# Design review: a nanobody against a DUF861 domain-containing protein from Glutamicibacter

Target, the DUF861 domain-containing protein: MTGFSSQPTSDELLELPITHHPINTAQRIEGQVPATTGFQQLSNLGEAEIGIWEMSPGAMQDIEADEYFAVLRGRGQLQILAEDGTVAQDFTLAAGTSLRLTAGMRTRWTVAETLRKIYFTL

Starting nanobody, the binder: QVQLVESGGGLVQAGGSLRLSCAASGSISADNNMGWYRQAPGKQRELVATIQTDGNTLYADSVKGRFTISRDNAKNTVYLQMNSLKPEDTAVYYCRHRNMSGLLGAPYWGQGTQVTVSS

Predicted structure:
Amino acid sequence: MTGFSSQPTSDELLELPITHHPINTAQRIEGQVPATTGFQQLSNLGEAEIGIWEMSPGAMQDIEADEYFAVLRGRGQLQILAEDGTVAQDFTLAAGTSLRLTAGMRTRWTVAETLRKIYFTL
Amino acid sequence: QVQLVESGGGLVQAGGSLRLSCAASGSISADNNMGWYRQAPGKQRELVATIQTDGNTLYADSVKGRFTISRDNAKNTVYLQMNSLKPEDTAVYYCRHRNMSGLLGAPYWGQGTQVTVSS
Repeated sequence: MTGFSSQPTSDELLELPITHHPINTAQRIEGQVPATTGFQQLSNLGEAEIGIWEMSPGAMQDIEADEYFAVLRGRGQLQILAEDGTVAQDFTLAAGTSLRLTAGMRTRWTVAETLRKIYFTL
Repeated sequence: QVQLVESGGGLVQAGGSLRLSCAASGSISADNNMGWYRQAPGKQRELVATIQTDGNTLYADSVKGRFTISRDNAKNTVYLQMNSLKPEDTAVYYCRHRNMSGLLGAPYWGQGTQVTVSS
């Protein structure tokens, strides 16, 4: 594999093929097309992992890690849920969107065009 | 939620070899990242090598060509083959596991295994 670069090129950030896997059954949202996801770690900063993550068109729910990300390409929506399950925040995802996620956040992702983000997580 | 059991450390002479193992159990996602970090006295913990479920690897520059990481997905176990060991490889080696799909993605760390390379 060629994932041994600490200084990814523009091509690696945008176009490196990412192998996808089906999401876990628990991440599926009833009545919606289940997505696939994949990732590739590209580098580190101390203990922080730096990589790219990708999600196919479809939906998933998740419980997040401590993370910062920026969207490199694609389109979608990210909802942050309150404890009672109502939508607390709702973000449009497009190239340039960046957000801080804290561990334990409950999220709902809906992707219309394959979404790729660079992430930084501890 | 995830338990890590490390083994294989010890004392070895410079130029020698060791093989570390780390078995993960518990709530393991299908897509995860595992690897090894090390901490020498007075230094910060640093990356040694990681390997994803799909086999993609990342190595620190200081170990390229000498260390090889591999995994057995059926056993949720990663191995670090350490060849041509040098005194500067002396450290406590920690296994690290992160689930990348679903649930809490916080990393889990093993208790560490001592590797000592004598000159």

All structures and binding outcomes described here were computed; none was measured in a laboratory. Residues are numbered sequentially along each chain as shown.

1. The mutation M100I changed a CDR3 residue of the binder. M100 packed against F39 and Y119 of the target. The design was predicted to bind about as well as the start, which remained the running best. I100 kept the contact with F39 but lost the one with Y119. Both side chains are hydrophobic, which probably explains why the swap mattered so little.

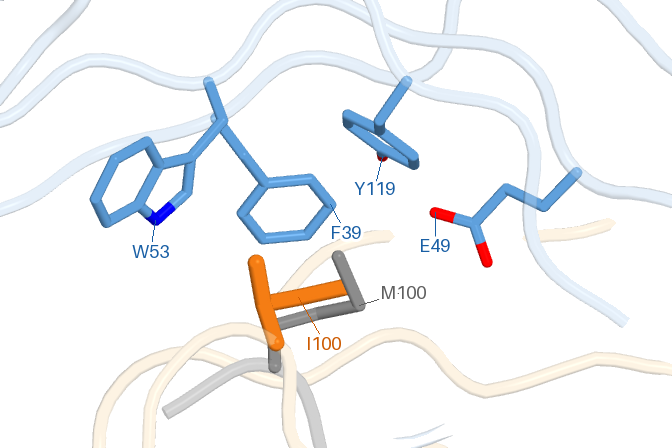
Close-up of M100I, with the old side chain in gray, the new one in orange and target residues F39, E49, W53 and Y119 in blue. Each close-up shows one of several predicted models, with close polar atoms joined by dashes; the text follows the consensus of the predictions, so the two can differ.

2. Y59I replaced an aromatic residue at the end of CDR2. Y59 had no lasting contact with the target. The mutation was predicted to be tolerated, with no real change in binding, and it was not carried forward. I59 made no lasting contact either, so a near-neutral result is what one would expect from a position outside the working interface.

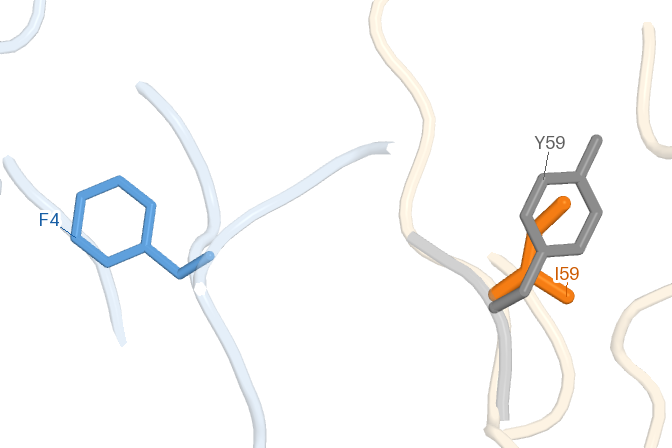
Close-up of Y59I, with target residue F4 drawn.

3. L103F enlarged a hydrophobic side chain in CDR3. L103 made only slight contact with the target's D62, I63 and E64. The design came out level with the running best, which stayed unchanged. F103 packed against the target's A26 instead. One hydrophobic residue had replaced another, and the new contact with a small alanine probably added little.

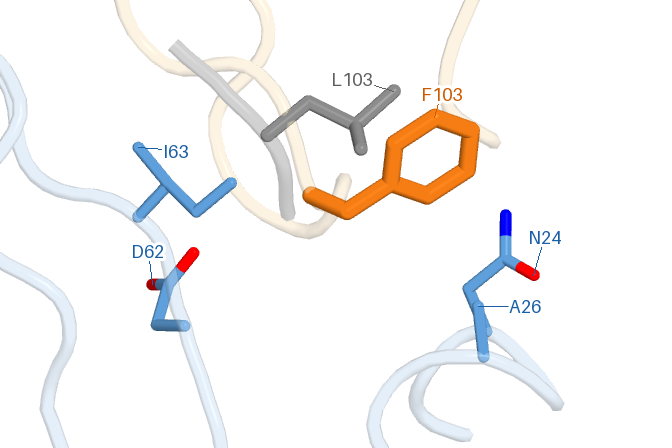
Close-up of L103F, with target residues N24, A26, D62 and I63 drawn.

4. N33L put a hydrophobic residue in CDR1. N33 packed against the target's F39 and hydrogen-bonded to its Q41. The design was a better predicted binder and became the running best, so L33 was carried forward. L33 still packed on F39 but gave up the hydrogen bond to Q41. Elsewhere, the binder's Y37 gained hydrogen bonds to the target's N44 and E49, and Q52 packed on Q41. A greasy side chain probably suits the aromatic F39 better than an amide does.

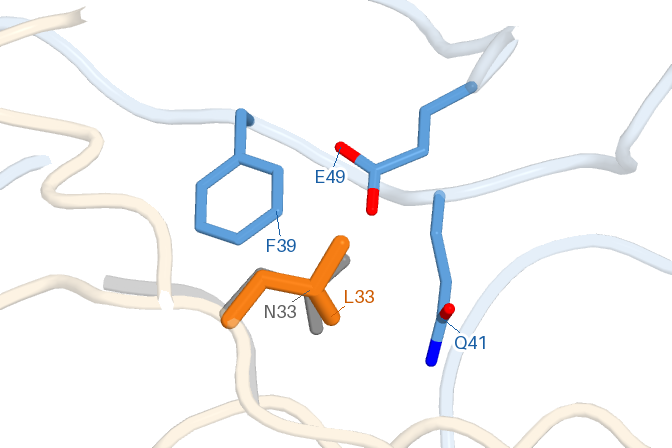
Close-up of N33L, with target residues F39, Q41 and E49 drawn.

5. L33S/L58N/R96L changed all three CDRs at once. L33 packed on the target's F39, and L58 on its Q41, L42 and S43. R96 formed a salt bridge with E49 and a hydrogen bond to the backbone of E47. The combination was predicted to destabilize the complex severely, and the running best stood. S33 kept F39 and gained a hydrogen bond to Q41, N58 had only a hydrogen bond to N44, and L96 had no lasting contact. The lost charge pairing with E49 is a likely contributor, but the three mutations cannot be separated.

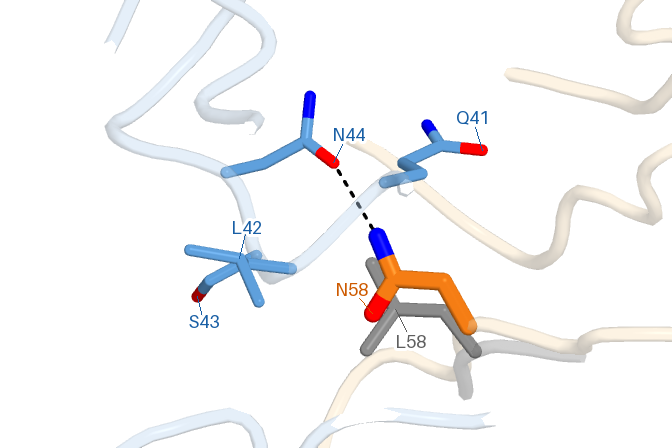
Close-up of L58N, one of the three mutations, with target residues Q41, L42, S43 and N44 drawn.

6. Q52N/S101T/G102K combined one CDR2 mutation with two in CDR3. The side chain of Q52 hydrogen-bonded to Q40 and to the backbone of F39 and Q41 on the target. S101 lightly touched Q27, and the backbone of G102 hydrogen-bonded to Q27. Together the mutations were predicted to improve binding, and all three were carried forward into a new running best. N52 kept the hydrogen bond to the F39 backbone, T101 packed on Q27 and hydrogen-bonded to D62, and K102 packed on I63 and A65. The new CDR3 contacts probably outweighed those lost at position 52, though no single mutation can be credited.

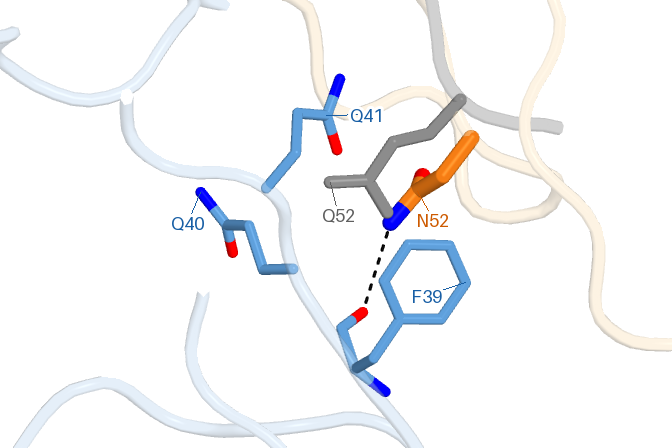
Close-up of Q52N, one of the three mutations, with target residues F39, Q40 and Q41 drawn.

7. S29F introduced a large aromatic residue in CDR1, where S29 had no lasting contact with the target. The design was a poorer predicted binder, and the mutation was dropped. F29 packed on the target's N24, while K102 lost its packing on I63. A bulky aromatic ring probably gains little from a polar asparagine, and the contact came with a loss elsewhere.

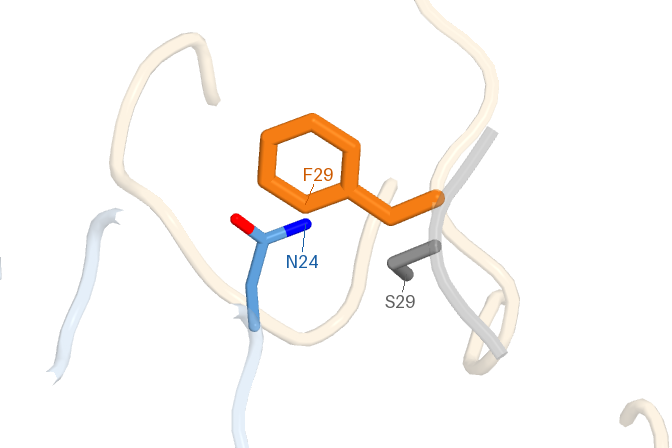
Close-up of S29F, with target residue N24 drawn.

8. T57I/K102D/L103N altered CDR2 and CDR3. T57 only grazed the target's T2, G3 and Q41. K102 packed on I63 and A65, and L103 on A26, Q27, D62 and I63. The combination was predicted to impair binding, so the running best was kept. The binder settled in a shifted pose, in which N103 formed several new hydrogen bonds, including ones to the target's E64, E67 and K117, while I57 still made only slight contact. D102 sat close to D62, and repulsion between these like charges is a plausible part of the penalty.

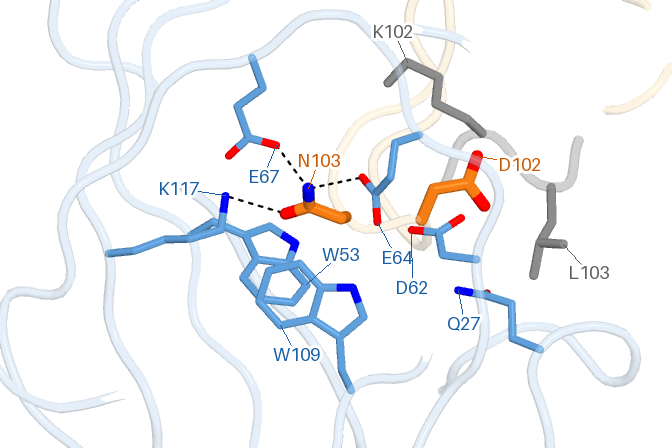
Close-up of K102D and L103N, with the old binder laid onto the new pose and target residues Q27, W53, D62, E64, E67, W109 and K117 drawn.

9. D54S/L104M paired a CDR2 mutation with one in CDR3. D54 packed on the target's T19 and H21 and hydrogen-bonded to H21, whereas L104 made only faint contact with N24. The pair was predicted to be tolerated, neither helping nor hurting noticeably, and was not carried forward. S54 was left with slight contact to T19 and H21, while M104 packed on N24. The gain at 104 may have offset the loss at 54, but the pair does not show this directly.

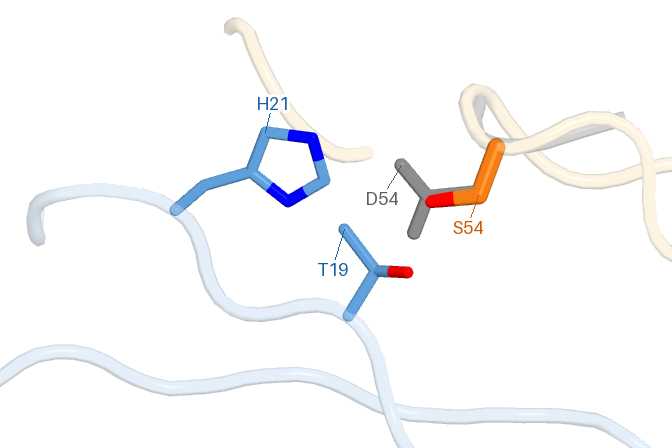
Close-up of D54S, one of the two mutations, with target residues T19 and H21 drawn.

10. L58F enlarged the CDR2 side chain that packed on the target's Q41, L42 and S43. Predicted binding was essentially unchanged, and L58 was retained. F58 kept all three contacts and added N44, but L33 lost its packing on Q41. Both side chains are hydrophobic, so the position seems able to accept the extra size without profiting from it.

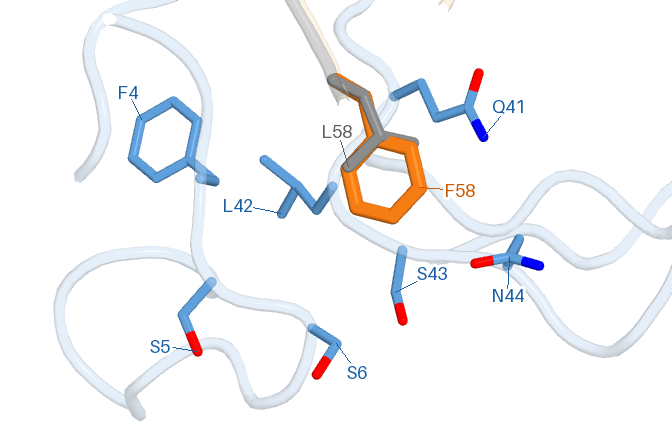
Close-up of L58F, with target residues F4, S5, S6, Q41, L42, S43 and N44 drawn.

11. L58N/R98V changed that same CDR2 position together with a CDR3 arginine. L58 packed on Q41, L42 and S43, while R98 formed a salt bridge with the target's E49 and a hydrogen bond to Y119. The pair was predicted to be highly damaging, and the running best stood. The model could not place this binder reliably, so no new contacts can be described. Valine cannot replace arginine's charge opposite E49, which probably contributed, but the share due to L58N is unknown.

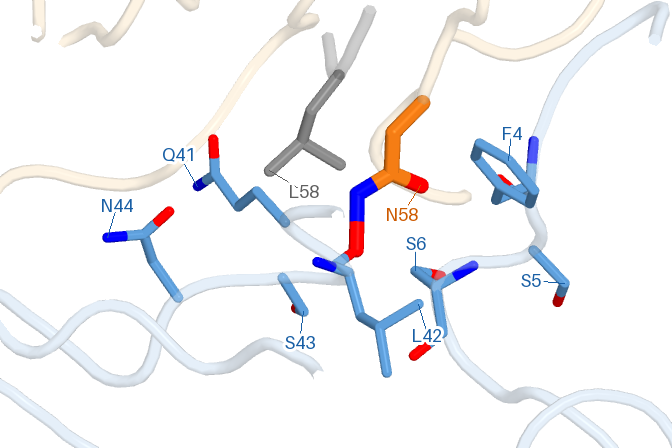
Close-up of L58N, one of the two mutations, with target residues F4, S5, S6, Q41, L42, S43 and N44 drawn.

12. D31V/L33Y reworked CDR1. D31 packed on the target's H21 and F39, and L33 on F39 and Q41. The design was a far poorer predicted binder, and neither mutation was kept. V31 held on to H21 only, while Y33 packed on F39 and E49 and hydrogen-bonded to E49. The side chain of N52 also lost its hydrogen bond to the F39 backbone. The larger tyrosine may have disturbed its surroundings, but the contacts only partly explain so large a drop.

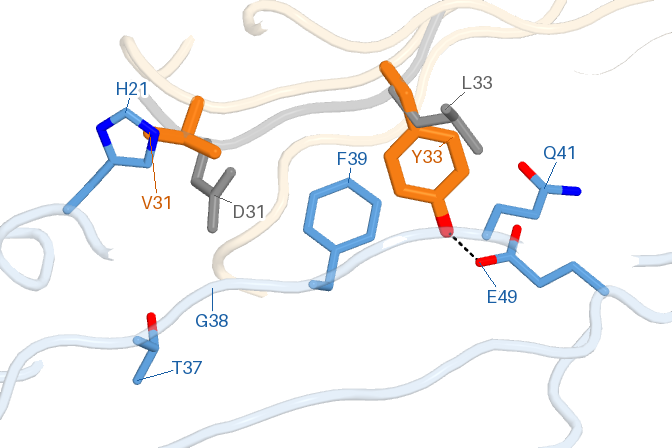
Close-up of D31V and L33Y, with target residues H21, T37, G38, F39, Q41 and E49 drawn.

13. T50E placed a longer, negatively charged side chain in CDR2. T50 hydrogen-bonded to the target's Q41 through both its backbone and its side chain. This single mutation was predicted to destabilize the complex badly, and T50 was retained. No reliable pose emerged, so the fate of the Q41 contacts is uncertain. Glutamate's added size and negative charge are both plausible causes, since this side of the target already carries the acidic E47 and E49.

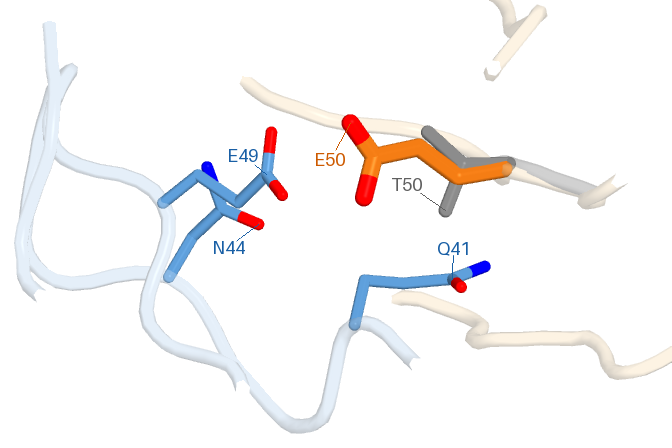
Close-up of T50E, laid onto the earlier design's pose, with target residues Q41, N44 and E49 drawn.

14. D31N removed a negative charge from CDR1 with almost no change in size. D31 packed on the target's H21 and F39. The mutation was predicted to be tolerated, leaving binding about level and the running best unchanged. N31 packed on the same two residues, which suggests that the charge itself contributed little here.

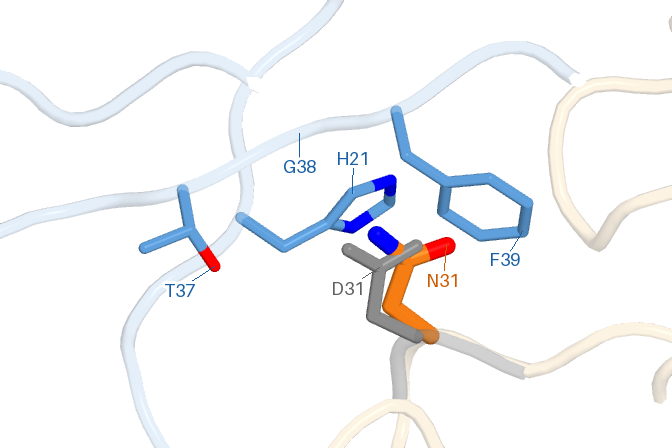
Close-up of D31N, with target residues H21, T37, G38 and F39 drawn.

15. D54S/M100E joined a CDR2 mutation to one in CDR3. D54 packed on T19 and H21 and hydrogen-bonded to H21, and M100 packed on the target's F39 and W53. The pair was predicted to be advantageous, and both mutations entered a new running best. S54 made only slight contact, while E100 hydrogen-bonded to W53. D31 gained a hydrogen bond to H21, and R98 packed on F39. The polar contact with W53 may have helped, but the pair does not isolate M100E.

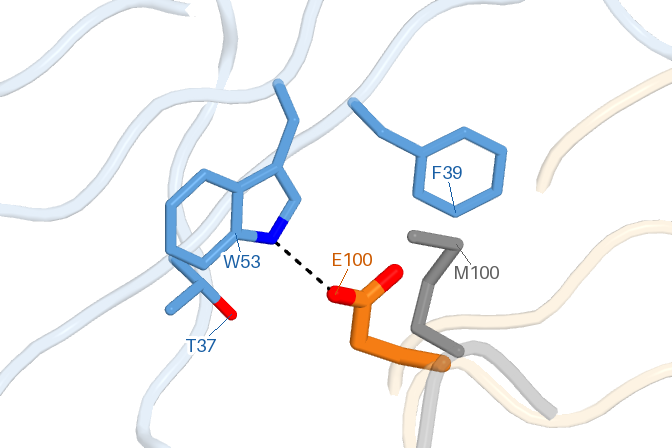
Close-up of M100E, one of the two mutations, with target residues T37, F39 and W53 drawn.

16. N32S/T101I touched CDR1 and CDR3. N32 made slight contact with the target's F39, while T101 packed on Q27 and hydrogen-bonded to D62. The design was a poorer predicted binder, and both mutations were dropped. S32 still only brushed F39. I101 packed on N24 and Q27 but lost the hydrogen bond to D62, as isoleucine's side chain cannot form one. That loss is a reasonable, though unisolated, explanation.

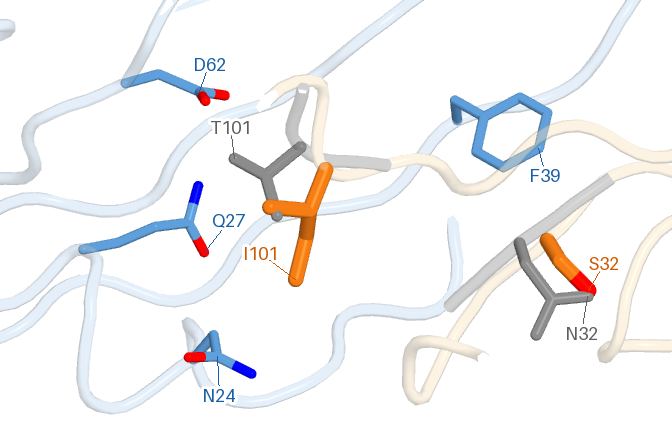
Close-up of N32S and T101I, with target residues N24, Q27, F39 and D62 drawn.

The overall best was the design from paragraph 15, which carried N33L/Q52N/D54S/M100E/S101T/G102K and was predicted to bind far better than the start.

Final nanobody: QVQLVESGGGLVQAGGSLRLSCAASGSISADNLMGWYRQAPGKQRELVATINTSGNTLYADSVKGRFTISRDNAKNTVYLQMNSLKPEDTAVYYCRHRNETKLLGAPYWGQGTQVTVSS

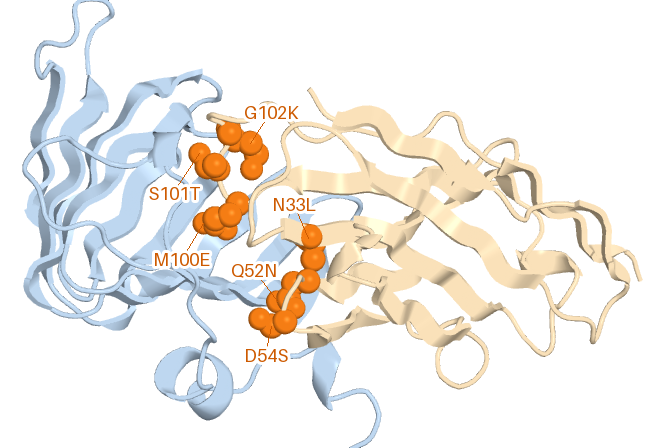
The whole final complex, with the target in pale blue, the binder in pale orange and the side chains that differ from the start shown as orange spheres.

What this target wants, as far as the predictions go, was a hydrophobic contact at F39, polar partners around it, and positive charge facing its acidic residues. At binder position 33, leucine against F39 was favored over asparagine in a direct comparison; serine and tyrosine appeared only in much poorer combinations. Position 31 accepted aspartate or asparagine beside H21 and F39, while valine was tried only in a damaging pair.

In CDR2, the predictions favored keeping T50 against Q41 and avoiding glutamate there. Position 58 needed a hydrophobic side chain over Q41, L42 and S43: leucine and phenylalanine were equivalent, while asparagine failed twice, each time alongside the loss of an arginine. N52, bonded to the F39 backbone, belonged to a successful combination. Losing D54's contacts with H21 appeared affordable.

In CDR3, arginine at 98 offered a charge partner for E49, and R96 did so in some designs; replacing either coincided with a severe predicted loss, always with other mutations present. Threonine at 101 suited Q27 and D62, and lysine at 102 suited I63 and A65, whereas isoleucine and aspartate, respectively, appeared in poorer combinations. Position 103 took leucine or phenylalanine, though phenylalanine was tested only in the starting design. At position 100, methionine and isoleucine were equivalent, and glutamate facing W53 came with an improvement shared with D54S. The predictions advise against adding negative charge near D62 or aromatic bulk at position 29, and suggest little to gain at position 59.